Engineer: The target is the bacterial thiamine biosynthesis protein ThiS: MNLIINGENREIIHSSTVLELLQELSLNPEITIVERNLEIVGKELYGNEPIAAGDAIEIIRFMGGG

The starting antibody Fv, numbered sequentially along each chain, is: VH: QVQLQQSGGGLVQPGGSMKIFCAASGFSFSLVRMDWVRQSPEKGLEWVAEIQSFLTDGETYYAESVKGRFTITRDDSKSRMSLQMNSLRAEDTGIYYCSGQLNFMLYWGQGTTVTVSS VL: DIQLTQTPLSLPVSLGDQASISCRSSQSLQLLFGLQLLHWYLQKPGQSPKLLIYKASKRESGVPDRFSGSGSGTDFTLKISSVEAEDLGVYFCSQSLSPFTFGGGTKLEIK

Predicted complex (target, then binder):
């Protein structure tokens, strides 16, 4: 499926949830914040939050200073 | 299918420089952080350097043994990663593998031998 | 850096034997959602390492059922239920929680 990830259209092959997306991209869910369609997805919801073609996903940073 | 095709390598004198390359296909290269891992009889498999994807601003990380001497770079438009190796030492001798991290696992290129010897 | 200690370093077997390889981590490799960031590779002579087991217990596509992985946290085991000639080589564990580190390897060889 195609997602808009950090403003760029990208093909994702093996994911149907936010958690699966983070795994496909090798991103540690404990230090990664995800917005889906302009709403922050709480970490406890990563395993059950679906993703669909055309979703706007924003990957927001590791802890770097704050 | 994931393919990582390496090029470069060979014999170089101590203090010399060399650049090695990795061309990737079969995945969305720009979304994948990339690594170099080397192998020698003395140290086994040893992580060398990592370059993050654009999702984490292309940040680079180096093993302490190579900091200041090696530079990892990527060109997402060409699906290509490079390792510039300067001030080479005998202990840098080994087989260098490029790797992509997919689903927290390494996928490996075929290996490129770098030999640092007089 | 996270240290991975493999035992044994050499494992002589007869074909058909069961083989067991241990990997111990200096710190927990478990993340949220039960993720265990420990993986097993086989390297045959002249080849690059090849993924066998990922996330402690999941077999990579095409890996035979005789391979199984178990463990969590700091202690992990790779088992081969009945060794075949194609299984000979060096087995490595690897962790992906921080910069990748590798175990020292276990050479599976015919006694």
């Amino acid at each position: 499926m195609n997602l808009i990830i950090n403003g760029e259209n990208r093909e994702i092959i093996h994911s149907s949830t936010v958690l699966e997306l983070l795994q496909e991209l090798s991103l540690n869910p404990e230090i990664t914040i995800v917005e889906r369609n302009l709403e922050i997805v709480g970490k406890e919801l990563y395993g059950n939050e679906p993703i669909a073609a055309g979703d706007a996903i924003e990957i927001i940073r590791f802890m770097g200073g704050g | 299918q994931v393919q990582l095709q390496q090029s470069g390598g060979g014999l170089v004198q101590p203090g010399g420089s060399m650049k090695i390359f990795c061309a990737a296909s079969g995945f969305s290269f720009s979304l994948v952080r990339m690594d170099w891992v080397r192998q020698s009889p003395e140290k086994g498999l040893e992580w060398v350097a990592e370059i993050q994807s654009f999702l984490t601003d292309g940040e680079t990380y180096y093993a302490e043994s190579v900091k200041g001497r090696f530079t990892i770079t990527r060109d997402d438009s060409k699906s290509r990663m490079s390792l510039q190796m300067n001030s080479l030492r005998a202990e840098d001798t080994g087989i260098y593998y490029c790797s992509g991290q997919l689903n927290f696992m390494l996928y490996w290129g075929q290996g490129t031998t770098v030999t640092v010897s007089s | 850096d996270i240290q991975l200690t493999q035992t044994p370093l050499s494992l002589p077997v007869s074909l058909g034997d069961q083989a067991s390889i241990s990997c111990r981590s200096s710190q927990s490799l478990q993340l949220l959602f039960g993720l265990q960031l420990l993986h097993w590779y086989l390297q045959k002579p002249g080849q690059s390492p090849k993924l066998l087991i990922y996330k402690a217990s999941k077999r990579e596509s095409g890996v035979p059922d005789r391979f199984s992985g178990s463990g969590s946290g700091t202690d992990f085991t790779l088992k081969i239920s009945s060794v075949e000639a194609e299984d000979l080589g060096v087995y490595f564990c690897s962790q992906s929680l921080s910069p990748f580190t590798f175990g020292g390897g276990t050479k599976l060889e015919i006694k």

Analyst: Every structure and outcome here reflects a model's prediction, with nothing measured in a lab.

Engineer: The first mutant combines heavy N103D and light L31G. Heavy N103 hydrogen-bonds through its backbone to the target's Q23 and S26, while light L31 rests against the target's N28 and E30. What happens?

Analyst: It is predicted to bind more weakly than the start, and cannot be placed reliably. Aspartate brings negative charge near target E24 and glycine removes a packing side chain; either could be responsible.

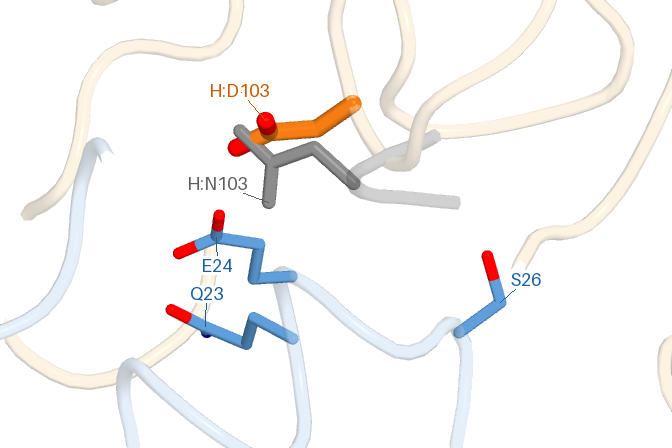
Heavy N103D near target Q23, E24 and S26, with the old side chain gray, the new one orange and target residues blue. Each close-up shows one of several predicted models, with close polar atoms joined by dashes; some don't hold up in repeat predictions, and the text doesn't count them.

Engineer: What about heavy L31F with heavy F104I? The leucine sits against target I5, R10 and L25. The phenylalanine covers target Q23, S26, L27 and N28, and its backbone bonds to S26.

Analyst: That comes out far behind in the prediction, with no dependable pose. A ring may crowd the leucine's site, while isoleucine may cover too little of the phenylalanine's.

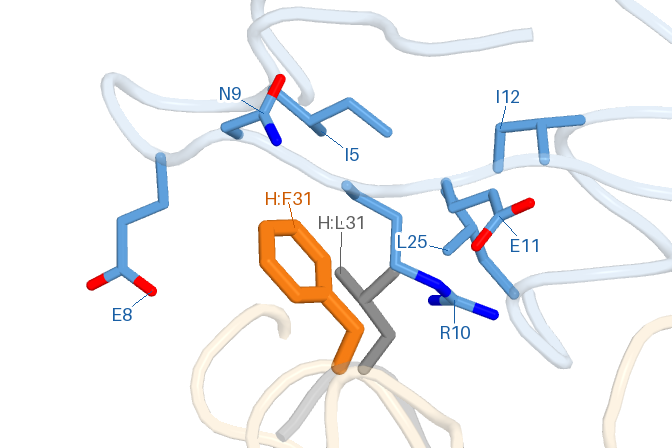
Heavy L31F beside target I5, R10 and L25.

Engineer: And heavy L31Y with light L31Q, changing the leucines that meet target I5, R10 and L25, and N28 and E30, respectively?

Analyst: The pair is expected to hurt, and its placement is uncertain. Both replacements put polar groups where leucines packed, which may suit neither site.

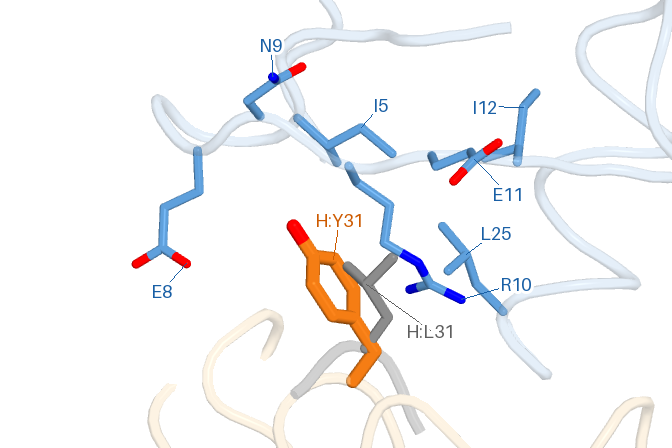
Heavy L31Y beside target I5, R10 and L25.

Engineer: Heavy F104I now comes with heavy R33L. The arginine leans on target S26, as the phenylalanine does, and hydrogen-bonds to its backbone.

Analyst: This mutant is inferior by the score and finds no convincing position. Both replacements disturb contacts around target S26, so I cannot separate their effects.

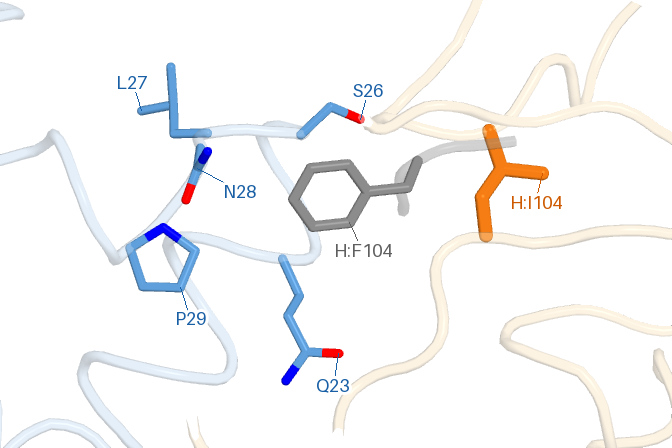
Heavy F104I, overlaid on the earlier design's pose, near target Q23 and S26 through P29.

Engineer: How about heavy S28E and heavy F104L? The serine bonds to target E11's backbone, and the ring lies across target Q23 and S26 through N28.

Analyst: It is predicted to bind much worse, with its docking unresolved. Glutamate might repel target E11, and leucine lacks the ring's broad, flat face.

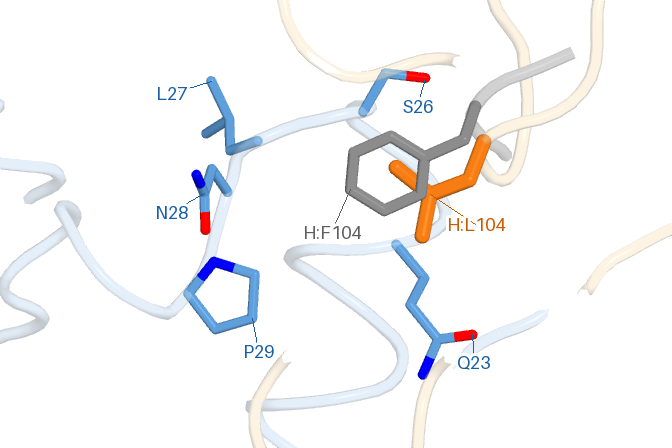
Heavy F104L near target Q23 and S26 through P29.

Engineer: Suppose heavy S28N alone alters that partner of target E11.

Analyst: It comes out level in the prediction, so the start remains the incumbent. Asparagine only grazes target R10. Heavy L31 loses target I5 and heavy N103 its bond to Q23, while heavy Q52 gains a bond to target R61 and heavy L55 reaches L25. The E11 bond looks dispensable.

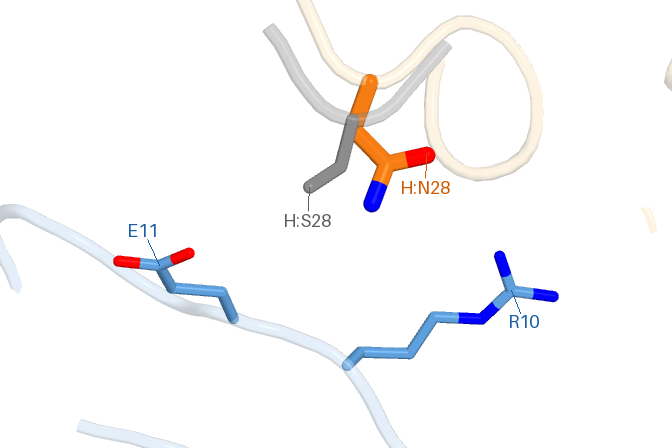
Heavy S28N near target R10 and E11.

Engineer: Next is heavy L31I, at the target I5, R10 and L25 patch, with heavy L102G, whose leucine just brushes target E24 and S26.

Analyst: The result is far inferior by the score, without a trustworthy pose. Isoleucine's branching near the backbone may fit poorly, or glycine may loosen the loop carrying heavy N103 and F104.

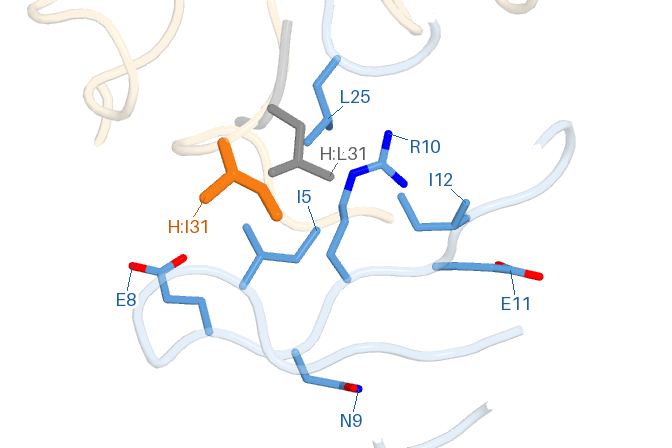
Heavy L31I beside target I5, R10 and L25.

Engineer: Heavy F54 lies against target R10. What does heavy F54E do?

Analyst: It is predicted to bind about as well as the incumbent, which stays. Glutamate keeps the packing and forms a salt bridge with target R10, but sits near the negative E8, so attraction and repulsion may cancel. Neighboring contacts also shift, much as with heavy S28N.

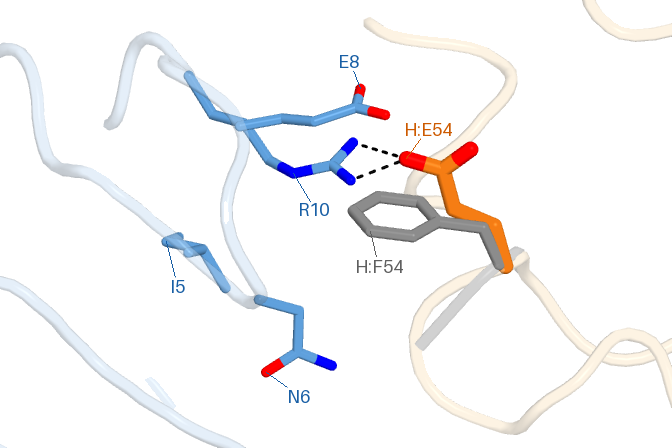
Heavy F54E near target E8 and R10.

Engineer: Consider heavy F104S with light L97W. The phenylalanine spans target Q23 and S26 through N28, and the leucine only skims N28.

Analyst: This one comes out behind in the prediction, and its contacts cannot be read reliably. Serine probably gives up too much surface, though the bulky tryptophan could also interfere.

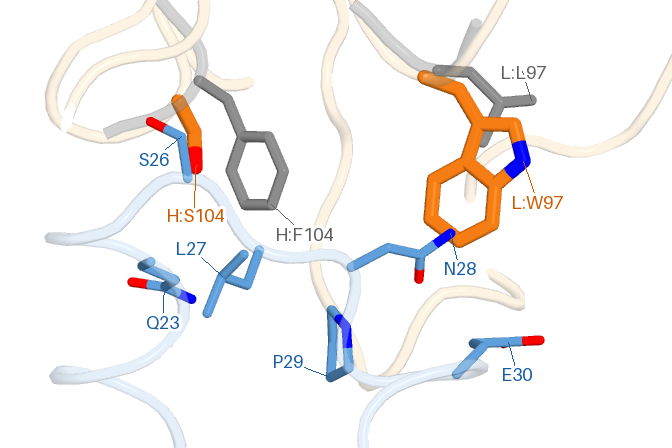
Heavy F104S and light L97W near target Q23 and S26 through E30.

Engineer: And heavy S28H with heavy N103L? The serine bonds to target E11, the asparagine's backbone to target Q23 and S26.

Analyst: They are expected to hurt badly, and no clear pose emerges. Heavy position 28 tolerated asparagine, so I suspect the leucine, although histidine is not cleared.

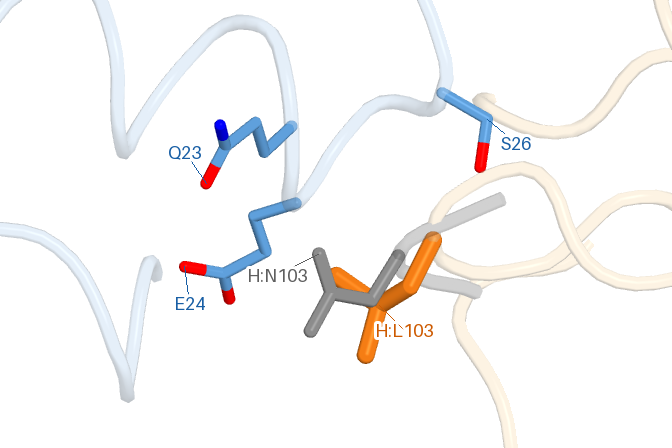
Heavy N103L near target Q23, E24 and S26.

Engineer: Take heavy R33S with heavy Q52E. The arginine holds target S26, while the glutamine has no lasting target contact.

Analyst: This mutant is predicted to bind more tightly and becomes the incumbent. Heavy E52 forms a salt bridge with target R61. Heavy S33 makes no stable contact, and the heavy chain also loses its bonds to target E11 and Q23 and the contact between L31 and target I5. The charge pair plausibly outweighs these losses, perhaps aided by removing a nearby positive charge, but neither replacement is tested alone.

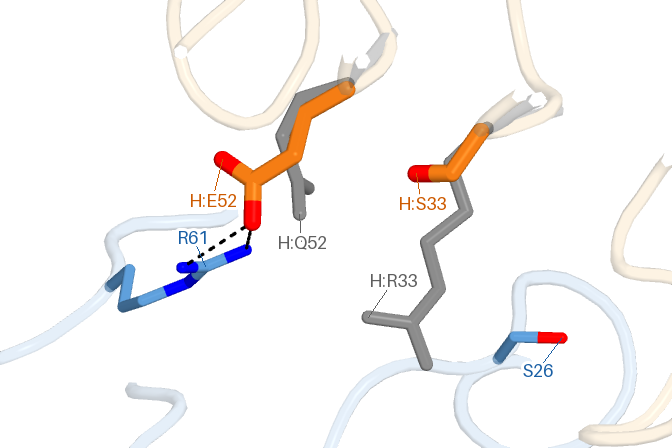
Heavy R33S and Q52E with target S26 and R61.

Engineer: In that incumbent, heavy F54 rests on target E8. What about heavy F54Y?

Analyst: It is superior by the score and carries forward. Tyrosine keeps the E8 packing and adds a hydrogen bond to target I5's backbone, probably through its hydroxyl, without bringing a charge as glutamate did.

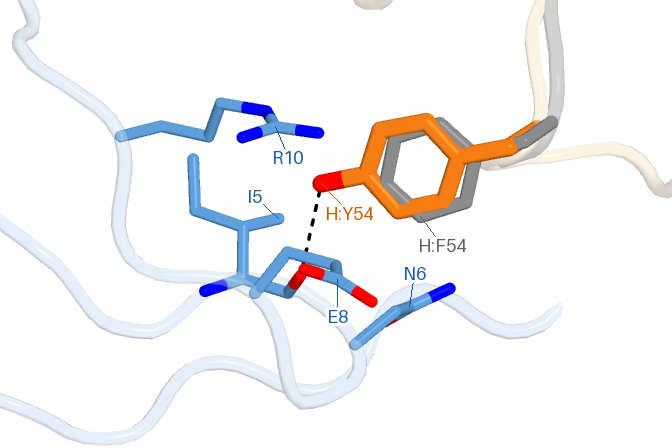
Heavy F54Y near target I5, N6 and E8.

Engineer: Now heavy N103I by itself, where the backbone bonds to target S26?

Analyst: It is predicted to bind far more weakly, with no settled pose. Here the cause is isolated. Asparagine readily adopts backbone shapes that isoleucine resists, so it may shape the loop for bonding, which could also bear on the aspartate and leucine mutants.

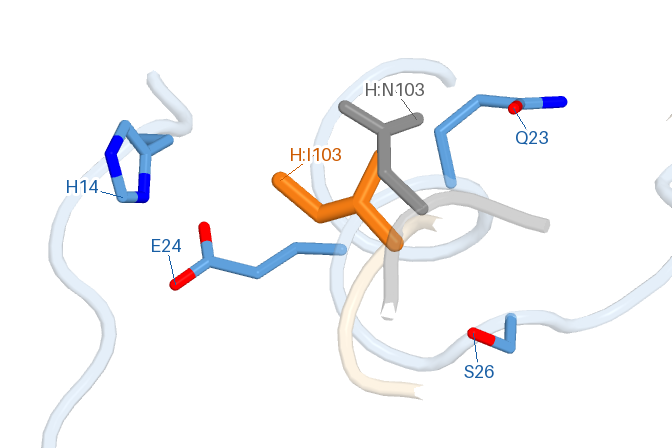
Heavy N103I near target Q23, E24 and S26.

Engineer: Heavy G58 has no persistent contact with the target. How does heavy G58Y fare?

Analyst: It comes out ahead in the prediction and is the new incumbent. Tyrosine makes no persistent contact either, so the contacts do not explain the gain.

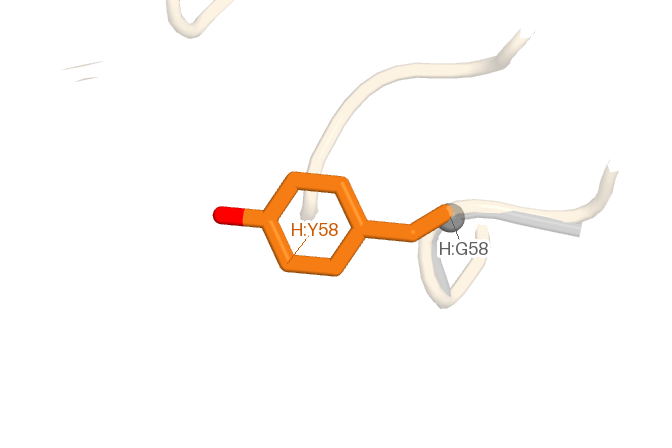
Heavy G58Y, with no target residue close enough to draw.

Engineer: What of heavy S33I with heavy M105G? Neither old residue touches the target consistently.

Analyst: The pair is expected to help, and both are kept. Isoleucine lightly meets target L25, S26 and L27, while glycine makes no stable contact. Heavy N103 gains backbone-to-backbone bonds with target Q23 and E24, though heavy L55 loses target L25. Glycine may let the loop settle, or isoleucine may fill a gap; the credit cannot be divided.

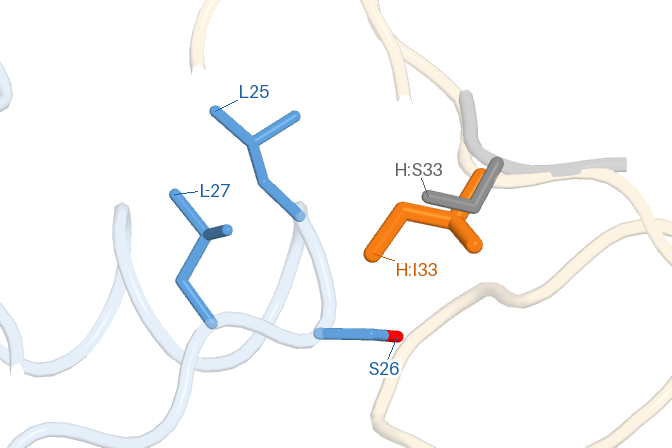
Heavy S33I near target L25, S26 and L27.

Engineer: Then heavy L55F with heavy N103T? The leucine nestles against target I5, N6 and I59, and the asparagine's backbone bonds to target Q23, E24 and S26.

Analyst: This is predicted to bind much worse than the incumbent. Heavy T103 keeps only the S26 bond. Heavy F55 contacts target I5 and L25 and bonds to N6 through its backbone, but loses I59, while heavy Y54 stops packing against N6. Threonine branches like isoleucine and may likewise distort the loop, though the larger ring could contribute.

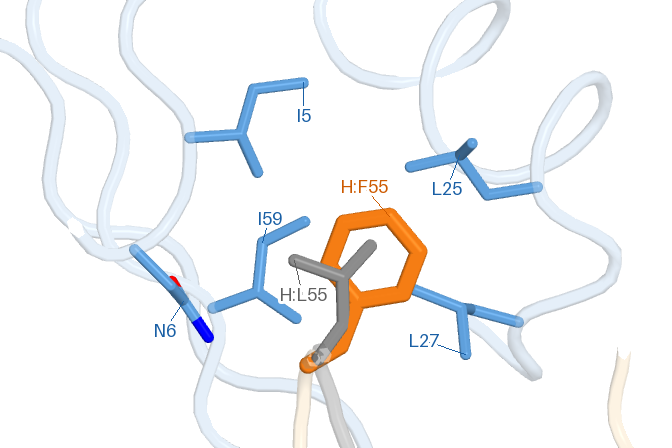
Heavy L55F near target I5, N6, L25 and I59.

Engineer: Which design is best overall?

Analyst: The one carrying heavy R33I, Q52E, F54Y, G58Y and M105G. It is predicted to bind far better than the start, with a confidently modelled interface: VH: QVQLQQSGGGLVQPGGSMKIFCAASGFSFSLVIMDWVRQSPEKGLEWVAEIESYLTDYETYYAESVKGRFTITRDDSKSRMSLQMNSLRAEDTGIYYCSGQLNFGLYWGQGTTVTVSS VL: DIQLTQTPLSLPVSLGDQASISCRSSQSLQLLFGLQLLHWYLQKPGQSPKLLIYKASKRESGVPDRFSGSGSGTDFTLKISSVEAEDLGVYFCSQSLSPFTFGGGTKLEIK

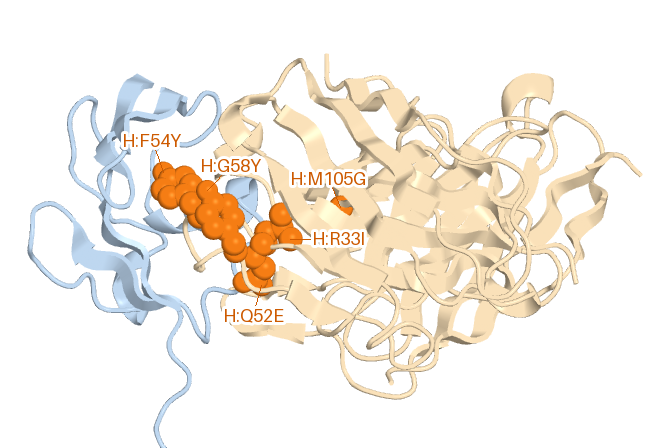
The final complex, with the target pale blue, the binder pale orange and side chains that differ from the start as orange spheres.

Engineer: So what does this target want from a binder?

Analyst: The predictions favor asparagine at heavy 103 and phenylalanine at heavy 104, bonding and packing along target Q23 through L27. They favor glutamate at heavy 52 opposite target R61, tyrosine at heavy 54 reaching I5's backbone, and leucines at heavy 31 and 55 against target R10, L25, I5 and I59. Heavy Y58 is favored for unclear reasons, and heavy I33 and G105 as a pair.

Light L31, L32, F33 and L35 supply hydrophobic cover for target L19, Q23, N28 through E30 and Y46, while light K55 bonds to target Q23 and heavy S30 to R10. Of these, only light L31 is ever varied.

The clearest thing to avoid is isoleucine at heavy 103, and an acid at heavy 54 gains nothing. Other replacements at heavy 103, smaller side chains at heavy 104 and changes to either L31 are also disfavored, though that evidence comes only from paired replacements.